Side-chain changes in a nanobody designed against the CapF C-terminal domain

The starting design is a nanobody modelled against the capsular polysaccharide assembling protein CapF C-terminal domain-containing protein. It lies across several target strands and neighbouring loops, using all three complementarity-determining regions (CDRs) and part of its framework. All structures and outcomes here are model predictions, plausible but untested by experiment.

Target sequence: MIKLIDRYFIHRDERGLLEGLINFGEWKEFNMITSFSGAIRGNHYHKDTEEIFIILDGEIKVITQRIENDKRVGEPNEKVVKSGDVFTIKPLINHTFYILQDSRWINCLSKKIIANNPDIHRVE

Starting nanobody sequence: QVQLQESGGGLVQAGGSLRLSCAASGSISKSDIITWYRQAPGKQREWVATMVSERLLLYASSVEGRFTLSRDNAKNTVYLQMNSLKPEDTAVYYCNLKRGDDSYWGQGTQVTVSS

A model of the two together, with the target as the first chain:
Amino acid sequence: MIKLIDRYFIHRDERGLLEGLINFGEWKEFNMITSFSGAIRGNHYHKDTEEIFIILDGEIKVITQRIENDKRVGEPNEKVVKSGDVFTIKPLINHTFYILQDSRWINCLSKKIIANNPDIHRVE
Amino acid sequence: QVQLQESGGGLVQAGGSLRLSCAASGSISKSDIITWYRQAPGKQREWVATMVSERLLLYASSVEGRFTLSRDNAKNTVYLQMNSLKPEDTAVYYCNLKRGDDSYWGQGTQVTVSS
């Protein structure tokens, strides 16, 4: 299940708009991802790493499902996210992004993904 | 409004196979999510399998490797192929179609697996 995050701060004046997206947590790795319509990304979970996602452009169907003892537990949850949405995914939540329209987003990870021992797991 | 009709249930011996059908009254969209649930007497409804799309099929651990989802778009039908059936699979099986915020249910079809 994703948790949508509201802006913690919005200020508009004659110069434009300032929106506060994230003012909490500790984040070690940021990536920019571009994906074309019809692509499927993820279908994995993390055991220790929390993620924030910032959707810059597009539209994505996010499928989440709880993991217990390396197995799927209960029905999957579905949520469509769009440009401007910010949300978190906690450890032990399997997540899959089904790209509905060409999309671009940033993910922010609470821990670095280490190449020889990545915190990236798939249900077998 | 979509109407769903399950069929294909029946009595089968353990180790046998059945194919359930979920026929929709109209076209099934690529964005529709189809889920099979089951409910045994005296138990809560249990998630069995979900077709998020033809490329993303999800199964409960109790049925993984034995049950398979498929669809026939020309017939507006989703199938649940159930192999290696066990007495524990005995239940009424329900098909659900979720389209955006709307949710549609069939009446269910009985599956009984004897030892």

Residues are numbered sequentially along each chain, not by an antibody scheme. The nanobody's CDR2 lies on the target's Ile40, Ile63, Pro76, Thr96 and Tyr98. CDR1 meets the target's Lys61 and Glu78, and CDR3 also reaches Glu78. In the framework, Tyr37 hydrogen-bonds to the target's Glu75, and Trp47 rests on the target loop from Gly74 to Pro76. Each round changes the working design, the best so far, and is compared with it.

Round 1. Leucine goes in place of Ser53, a CDR2 residue lying against the target's Tyr98. The predicted effect is negative. The model finds no reliable pose, so new contacts cannot be described; leucine may be too bulky for the space beside the aromatic ring.

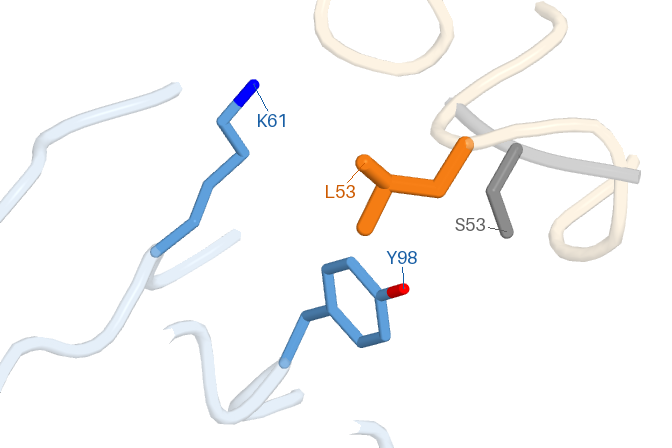
Leucine in place of Ser53 near the target's Lys61 and Tyr98, with the old side chain gray, the new one orange and target residues blue. These views use one predicted model apiece and draw its polar contacts as dashes; the text follows the consensus of the predictions, so the two can differ.

Round 2. Valine in place of Ile33 (CDR1) is paired with proline in place of Val52 (CDR2). The old residues touch the target's Glu78 and Ile63, respectively. This variant is predicted to bind far worse, and its placement is uncertain. Proline restricts the backbone and might distort CDR2, though the shorter side chain at 33 could also contribute.

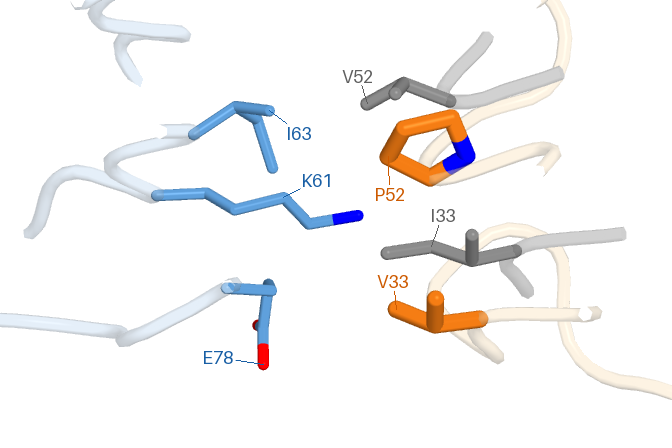
Proline in place of Val52 and valine in place of Ile33, with the target's Lys61, Ile63 and Glu78.

Round 3. Arginine goes in place of both Tyr59 (CDR2), which grazes the target's Arg72, and Lys98 (CDR3), which forms a salt bridge with the target's Glu78. The pair is expected to reduce affinity. No dependable pose emerges. Position 98 keeps its charge but changes shape, while a positive charge at 59 might be repelled by Arg72.

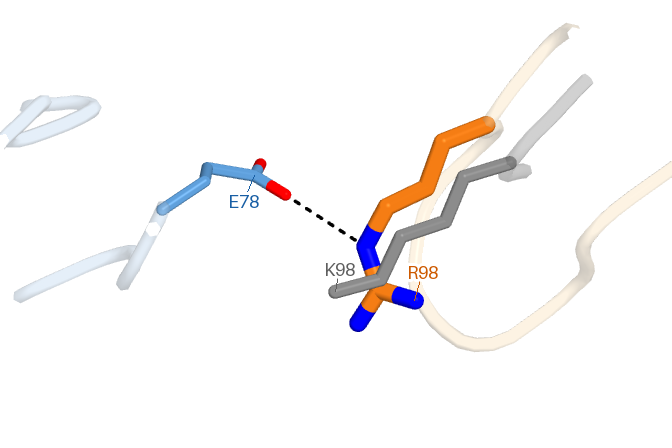
Arginine in place of Lys98, with the target's Glu78.

Round 4. The changes are threonine in place of Ser31 (CDR1), valine in place of Thr50 and arginine in place of Leu56 (both CDR2). Ser31 makes a backbone hydrogen bond with the target's Lys61, while Thr50 and Leu56 touch its Pro76 and Thr96. A much weaker binder is expected, with no settled orientation. Charge on the largely nonpolar surface around 56 is a plausible cause, but is not isolated here.

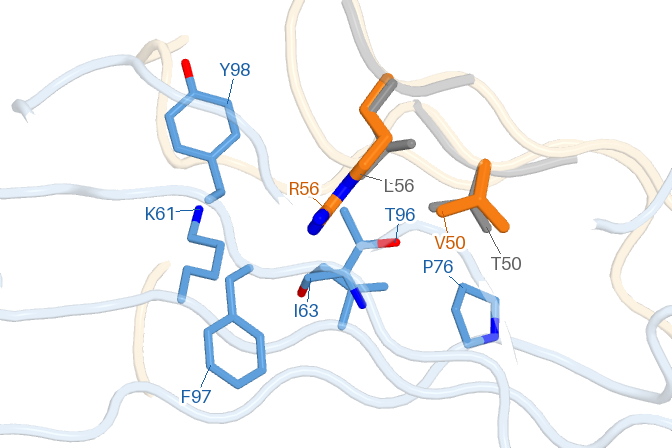
Arginine in place of Leu56 and valine in place of Thr50, overlaid on the earlier pose near the target's Ile63, Pro76, Thr96 and Tyr98.

Round 5. Histidine in place of Ile33, beside the target's Glu78, accompanies threonine in place of Arg55. This CDR2 arginine hydrogen-bonds to the backbone of the target's Gly38 and lies along its Ile40. The predicted effect is strongly negative, and the pose is unresolved. Threonine probably cannot reach Gly38, and histidine may crowd position 33.

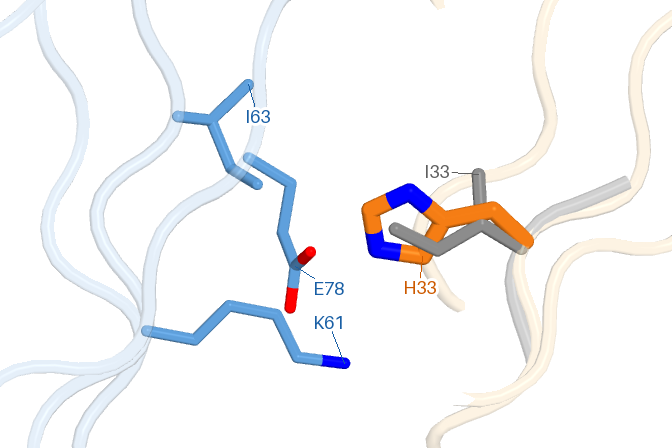
Histidine in place of Ile33, overlaid on the earlier pose with the target's Lys61, Ile63 and Glu78.

Round 6. Isoleucine goes in place of Leu56, which rests on the target's Thr96. Predicted binding is about the same, and the change is not kept. Isoleucine touches the target's Ile40 and Tyr98 instead, apparently trading one packing arrangement for an equivalent one.

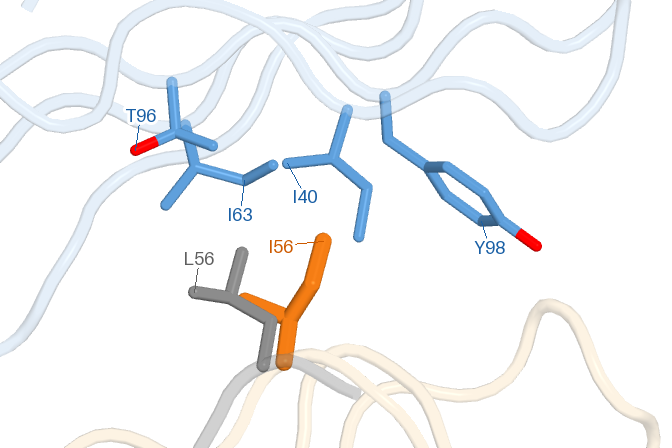
Isoleucine in place of Leu56, among the target's Ile40, Ile63, Thr96 and Tyr98.

Round 7. Leucine in place of Ser53, next to the target's Tyr98, is combined with asparagine in place of Lys98, the salt-bridge partner of the target's Glu78. The variant is inferior by the score and lacks a trustworthy pose. Asparagine cannot form a salt bridge, but the leucine alone is unfavorable in round 1, so the cost of losing the charge is unclear.

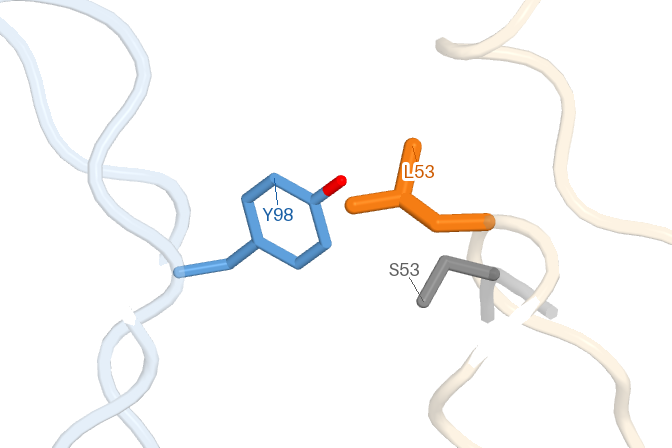
Leucine in place of Ser53, overlaid on the earlier pose beside the target's Tyr98.

Round 8. This round puts valine in place of Ile33, leucine in place of Val52 and isoleucine in place of Arg55. The old residues contact the target at Glu78, at Ile63, and at Gly38 and Ile40, respectively. Affinity is expected to fall sharply, and the model cannot place the nanobody with confidence. Isoleucine has no side-chain donor for Gly38, which may explain part of the loss.

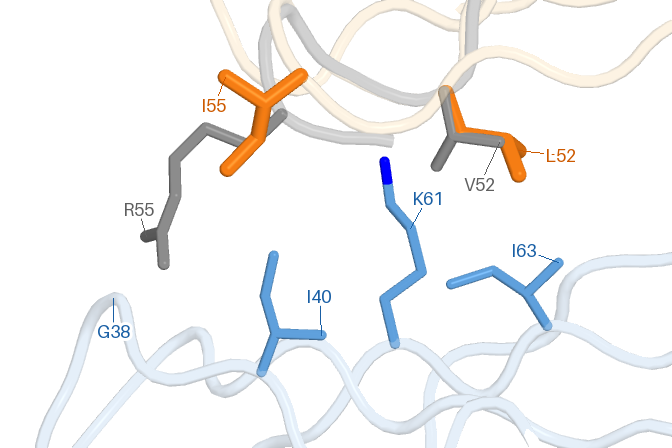
Leucine in place of Val52 and isoleucine in place of Arg55, with the target's Gly38, Ile40, Lys61 and Ile63.

Round 9. Asparagine goes in place of Ile33, which touches the target's Glu78, and valine in place of Ser53, which touches its Tyr98. The design is predicted to bind much worse, without a clear pose. Valine may crowd Tyr98, as proposed for leucine, and asparagine may fit poorly against Glu78.

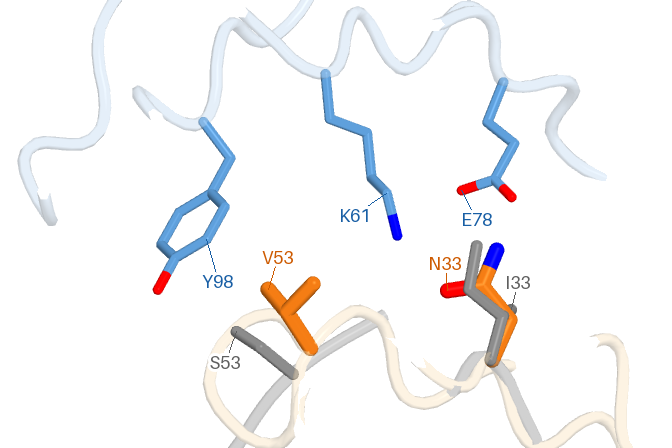
Asparagine in place of Ile33 and valine in place of Ser53, with the target's Lys61, Glu78 and Tyr98.

Round 10. CDR2 receives tryptophan in place of Arg55, isoleucine in place of Leu56 and phenylalanine in place of Leu58. Arg55 meets the target's Gly38 and Ile40, Leu56 its Thr96, and Leu58 its Pro76. The result is far inferior by the score, and its geometry is uncertain. Since the isoleucine alone is neutral, one or both bulky rings are probably responsible.

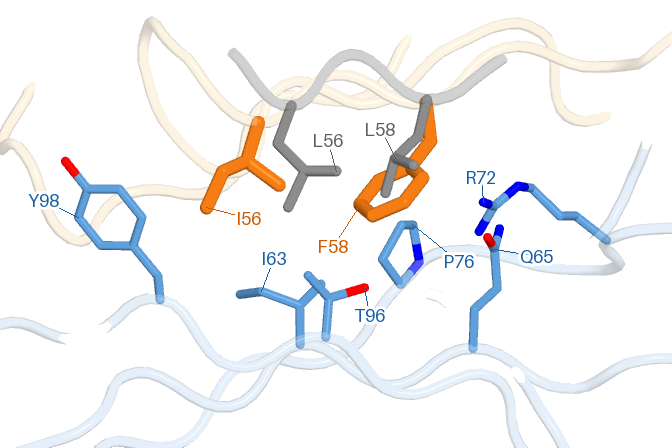
Phenylalanine in place of Leu58 and isoleucine in place of Leu56, with the target's Ile63, Arg72, Pro76, Thr96 and Tyr98.

Round 11. Serine goes in place of Leu56, the neighbour of the target's Thr96. This single change is expected to reduce affinity greatly, and no reliable pose remains. Together with round 6, it suggests that position 56 needs enough hydrocarbon to cover this part of the target's strands.

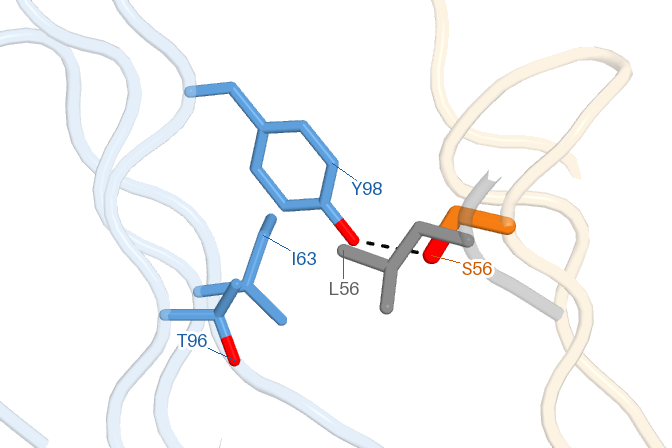
Serine in place of Leu56, with the target's Ile63, Thr96 and Tyr98.

Round 12. Valine in place of Ile33, against the target's Glu78, joins histidine in place of Arg55, against its Gly38 and Ile40. A weaker binder is expected, again with doubtful placement. Histidine can donate a hydrogen bond but may lack arginine's reach; the valine's share is unknown.

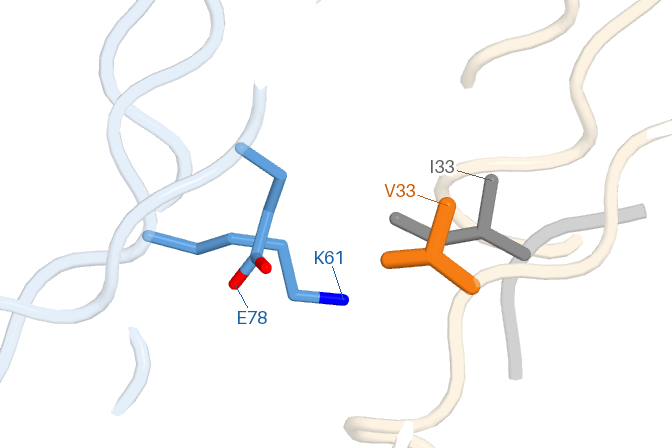
Valine in place of Ile33, with the target's Lys61 and Glu78.

Round 13. Tyrosine goes in place of Ser31, whose contact is a backbone hydrogen bond with the target's Lys61. The predicted effect is positive, and this becomes the working design. Tyr31 hydrogen-bonds to the target's Glu59 and Gln101 and lies against its Glu59 and Leu100. The nanobody's Lys30 and Asp32 now make backbone hydrogen bonds with Lys61, and Lys30 also bonds to the Leu100 backbone. The long ring with its polar tip seems to reach surface that serine cannot, seating CDR1 more fully.

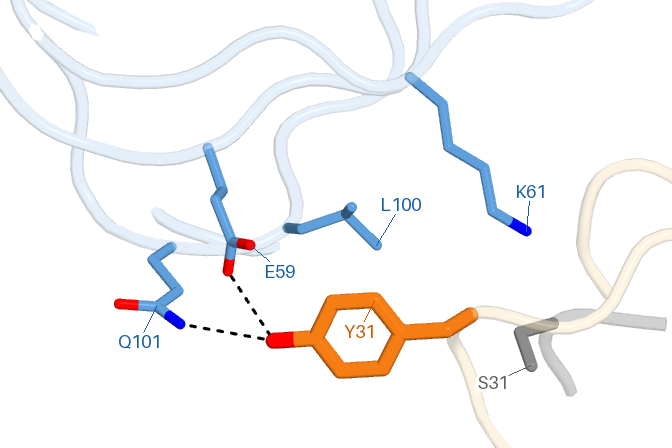
Tyrosine in place of Ser31, with the target's Glu59, Lys61, Leu100 and Gln101.

Round 14. Arginine goes in place of Gly100, a CDR3 residue with no consistent target contact. The predicted effect is neutral, so the working design stands. The arginine forms a salt bridge with the target's Glu59, but the cost of desolvating and ordering a flexible side chain may offset it.

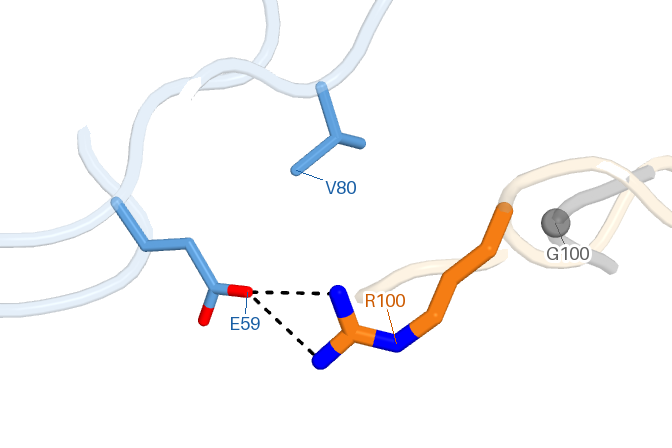
Arginine in place of Gly100, with the target's Glu59 and Val80.

Round 15. Tyrosine in place of Val52 is paired with arginine in place of Gly100. In the working design, Val52 touches the target's Ile63 and makes a backbone hydrogen bond with its Lys61, while Gly100 has no steady partner. The pair is expected to enhance affinity, and both changes are carried forward. Tyr52 keeps the backbone bond and spreads across the target's Lys61, Ile63 and Glu78. The nanobody's Arg100 pairs with Glu59, and its Leu56 gains contact with Ile63. Because the arginine alone is neutral, the ring's broader packing is the likely source of the gain.

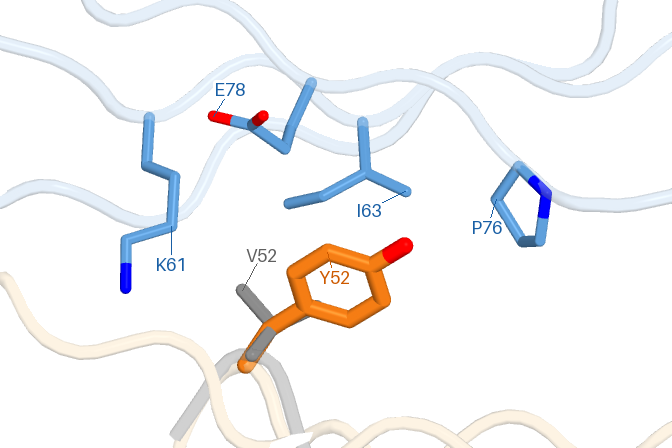
Tyrosine in place of Val52, with the target's Lys61, Ile63, Pro76 and Glu78.

Round 16. Arginine goes in place of Tyr31, which meets the target's Glu59, Leu100 and Gln101, and histidine in place of Tyr52, which covers its Lys61, Ile63 and Glu78. Binding is predicted to be far worse, with no convincing pose. Although acidic target residues lie near both positions, a basic side chain and a smaller polar ring apparently cannot together replace the tyrosines.

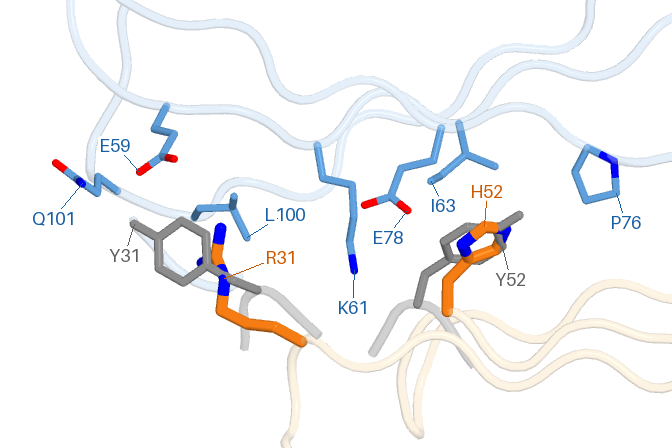
Histidine in place of Tyr52 and arginine in place of Tyr31, with the target's Glu59, Lys61, Ile63, Glu78, Leu100 and Gln101.

Round 17. The changes are arginine in place of Tyr52, over the target's Lys61, Ile63 and Glu78, and tyrosine in place of Leu56, over its Ile63 and Thr96. Their predicted effect is strongly negative, and the orientation is unsettled. Arginine would put positive charge beside Lys61, and a ring at 56 may be too large.

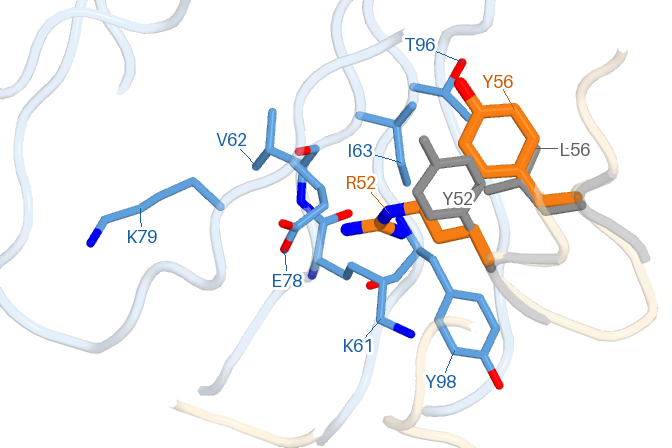
Arginine in place of Tyr52 and tyrosine in place of Leu56, overlaid on the earlier pose near the target's Lys61, Ile63, Glu78, Thr96 and Tyr98.

Round 18. CDR2 takes valine in place of Tyr52, arginine in place of Leu56 and isoleucine in place of Leu58. The old residues span the target's Lys61, Ile63 and Glu78, its Ile63 and Thr96, and its Pro76, respectively. The variant is expected to be a much weaker binder and cannot be placed reliably. It probably gives up the packing gained in round 15 while adding charge to a nonpolar patch.

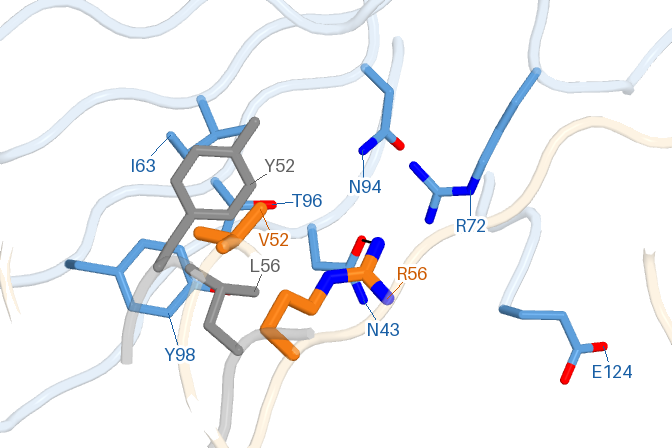
Valine in place of Tyr52 and arginine in place of Leu56, with the target's Ile63, Arg72, Thr96 and Tyr98.

Round 19. Threonine in place of Ile33 and methionine in place of Ile34 (both CDR1) accompany isoleucine in place of Leu56. Ile33 touches the target's Lys61 and Glu78, Leu56 touches its Ile63 and Thr96, and Ile34 has no persistent contact. The variant is superior by the score, and all three changes are kept. Thr33 hydrogen-bonds to Lys61 and Glu78 while still packing against the latter. Ile56 lies on the target's Ile40, Ile63 and Tyr98, and Met34 stays out of contact. The nanobody's Lys98 loses its salt bridge with Glu78. A compact hydroxyl-bearing residue plausibly suits the charged pair beside position 33, but the changes' contributions cannot be separated.

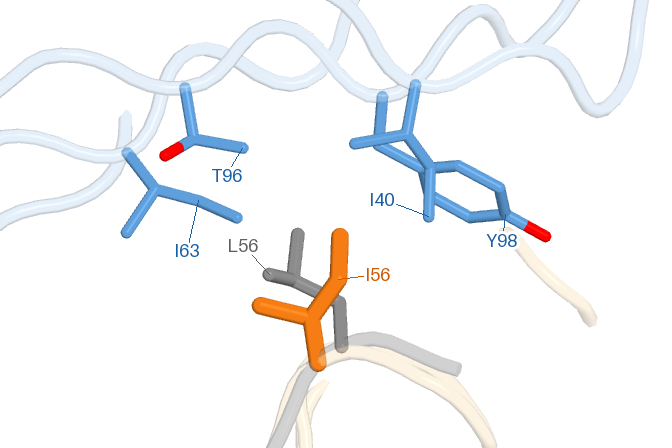
Isoleucine in place of Leu56, with the target's Ile40, Ile63, Thr96 and Tyr98.

The design from round 19 is the best overall. It carries Tyr31, Thr33, Met34, Tyr52, Ile56 and Arg100, has a confidently modelled interface, and is predicted to bind far better than the starting design.

Final nanobody sequence: QVQLQESGGGLVQAGGSLRLSCAASGSISKYDTMTWYRQAPGKQREWVATMYSERILLYASSVEGRFTLSRDNAKNTVYLQMNSLKPEDTAVYYCNLKRRDDSYWGQGTQVTVSS

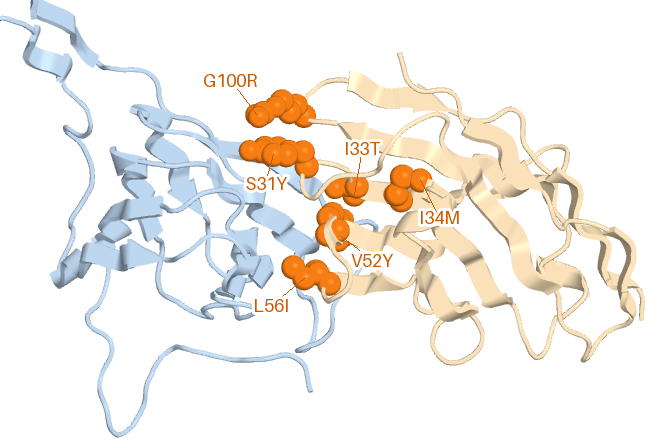
The final complex, with the target pale blue, the nanobody pale orange and side chains that differ from the start as orange spheres.

Against this target, the predictions favor tyrosine at nanobody position 31, reaching the target's Glu59, Leu100 and Gln101, and at 52, covering its Lys61, Ile63 and Glu78. They favor leucine or isoleucine at 56, over the patch around the target's Ile63 and Tyr98, and a small residue such as serine at 53. Threonine at 33 and arginine at 55 supply hydrogen bonds, though neither position is tested alone. The best design also retains backbone bonds from CDR1 and CDR2 to the target's Lys61, and the contacts of Tyr37, Trp47 and Leu58 with the target loop from Arg72 to Pro76.

Salt bridges appear less decisive: adding one at nanobody position 100 is neutral, and the best design lacks the one at 98. The predictions disfavor leucine at 53 and serine at 56. With less certainty, because the changes come in combination, they also disfavor replacing Arg55, putting arginine or tyrosine at 56, and exchanging either Tyr31 or Tyr52 for a smaller or basic residue.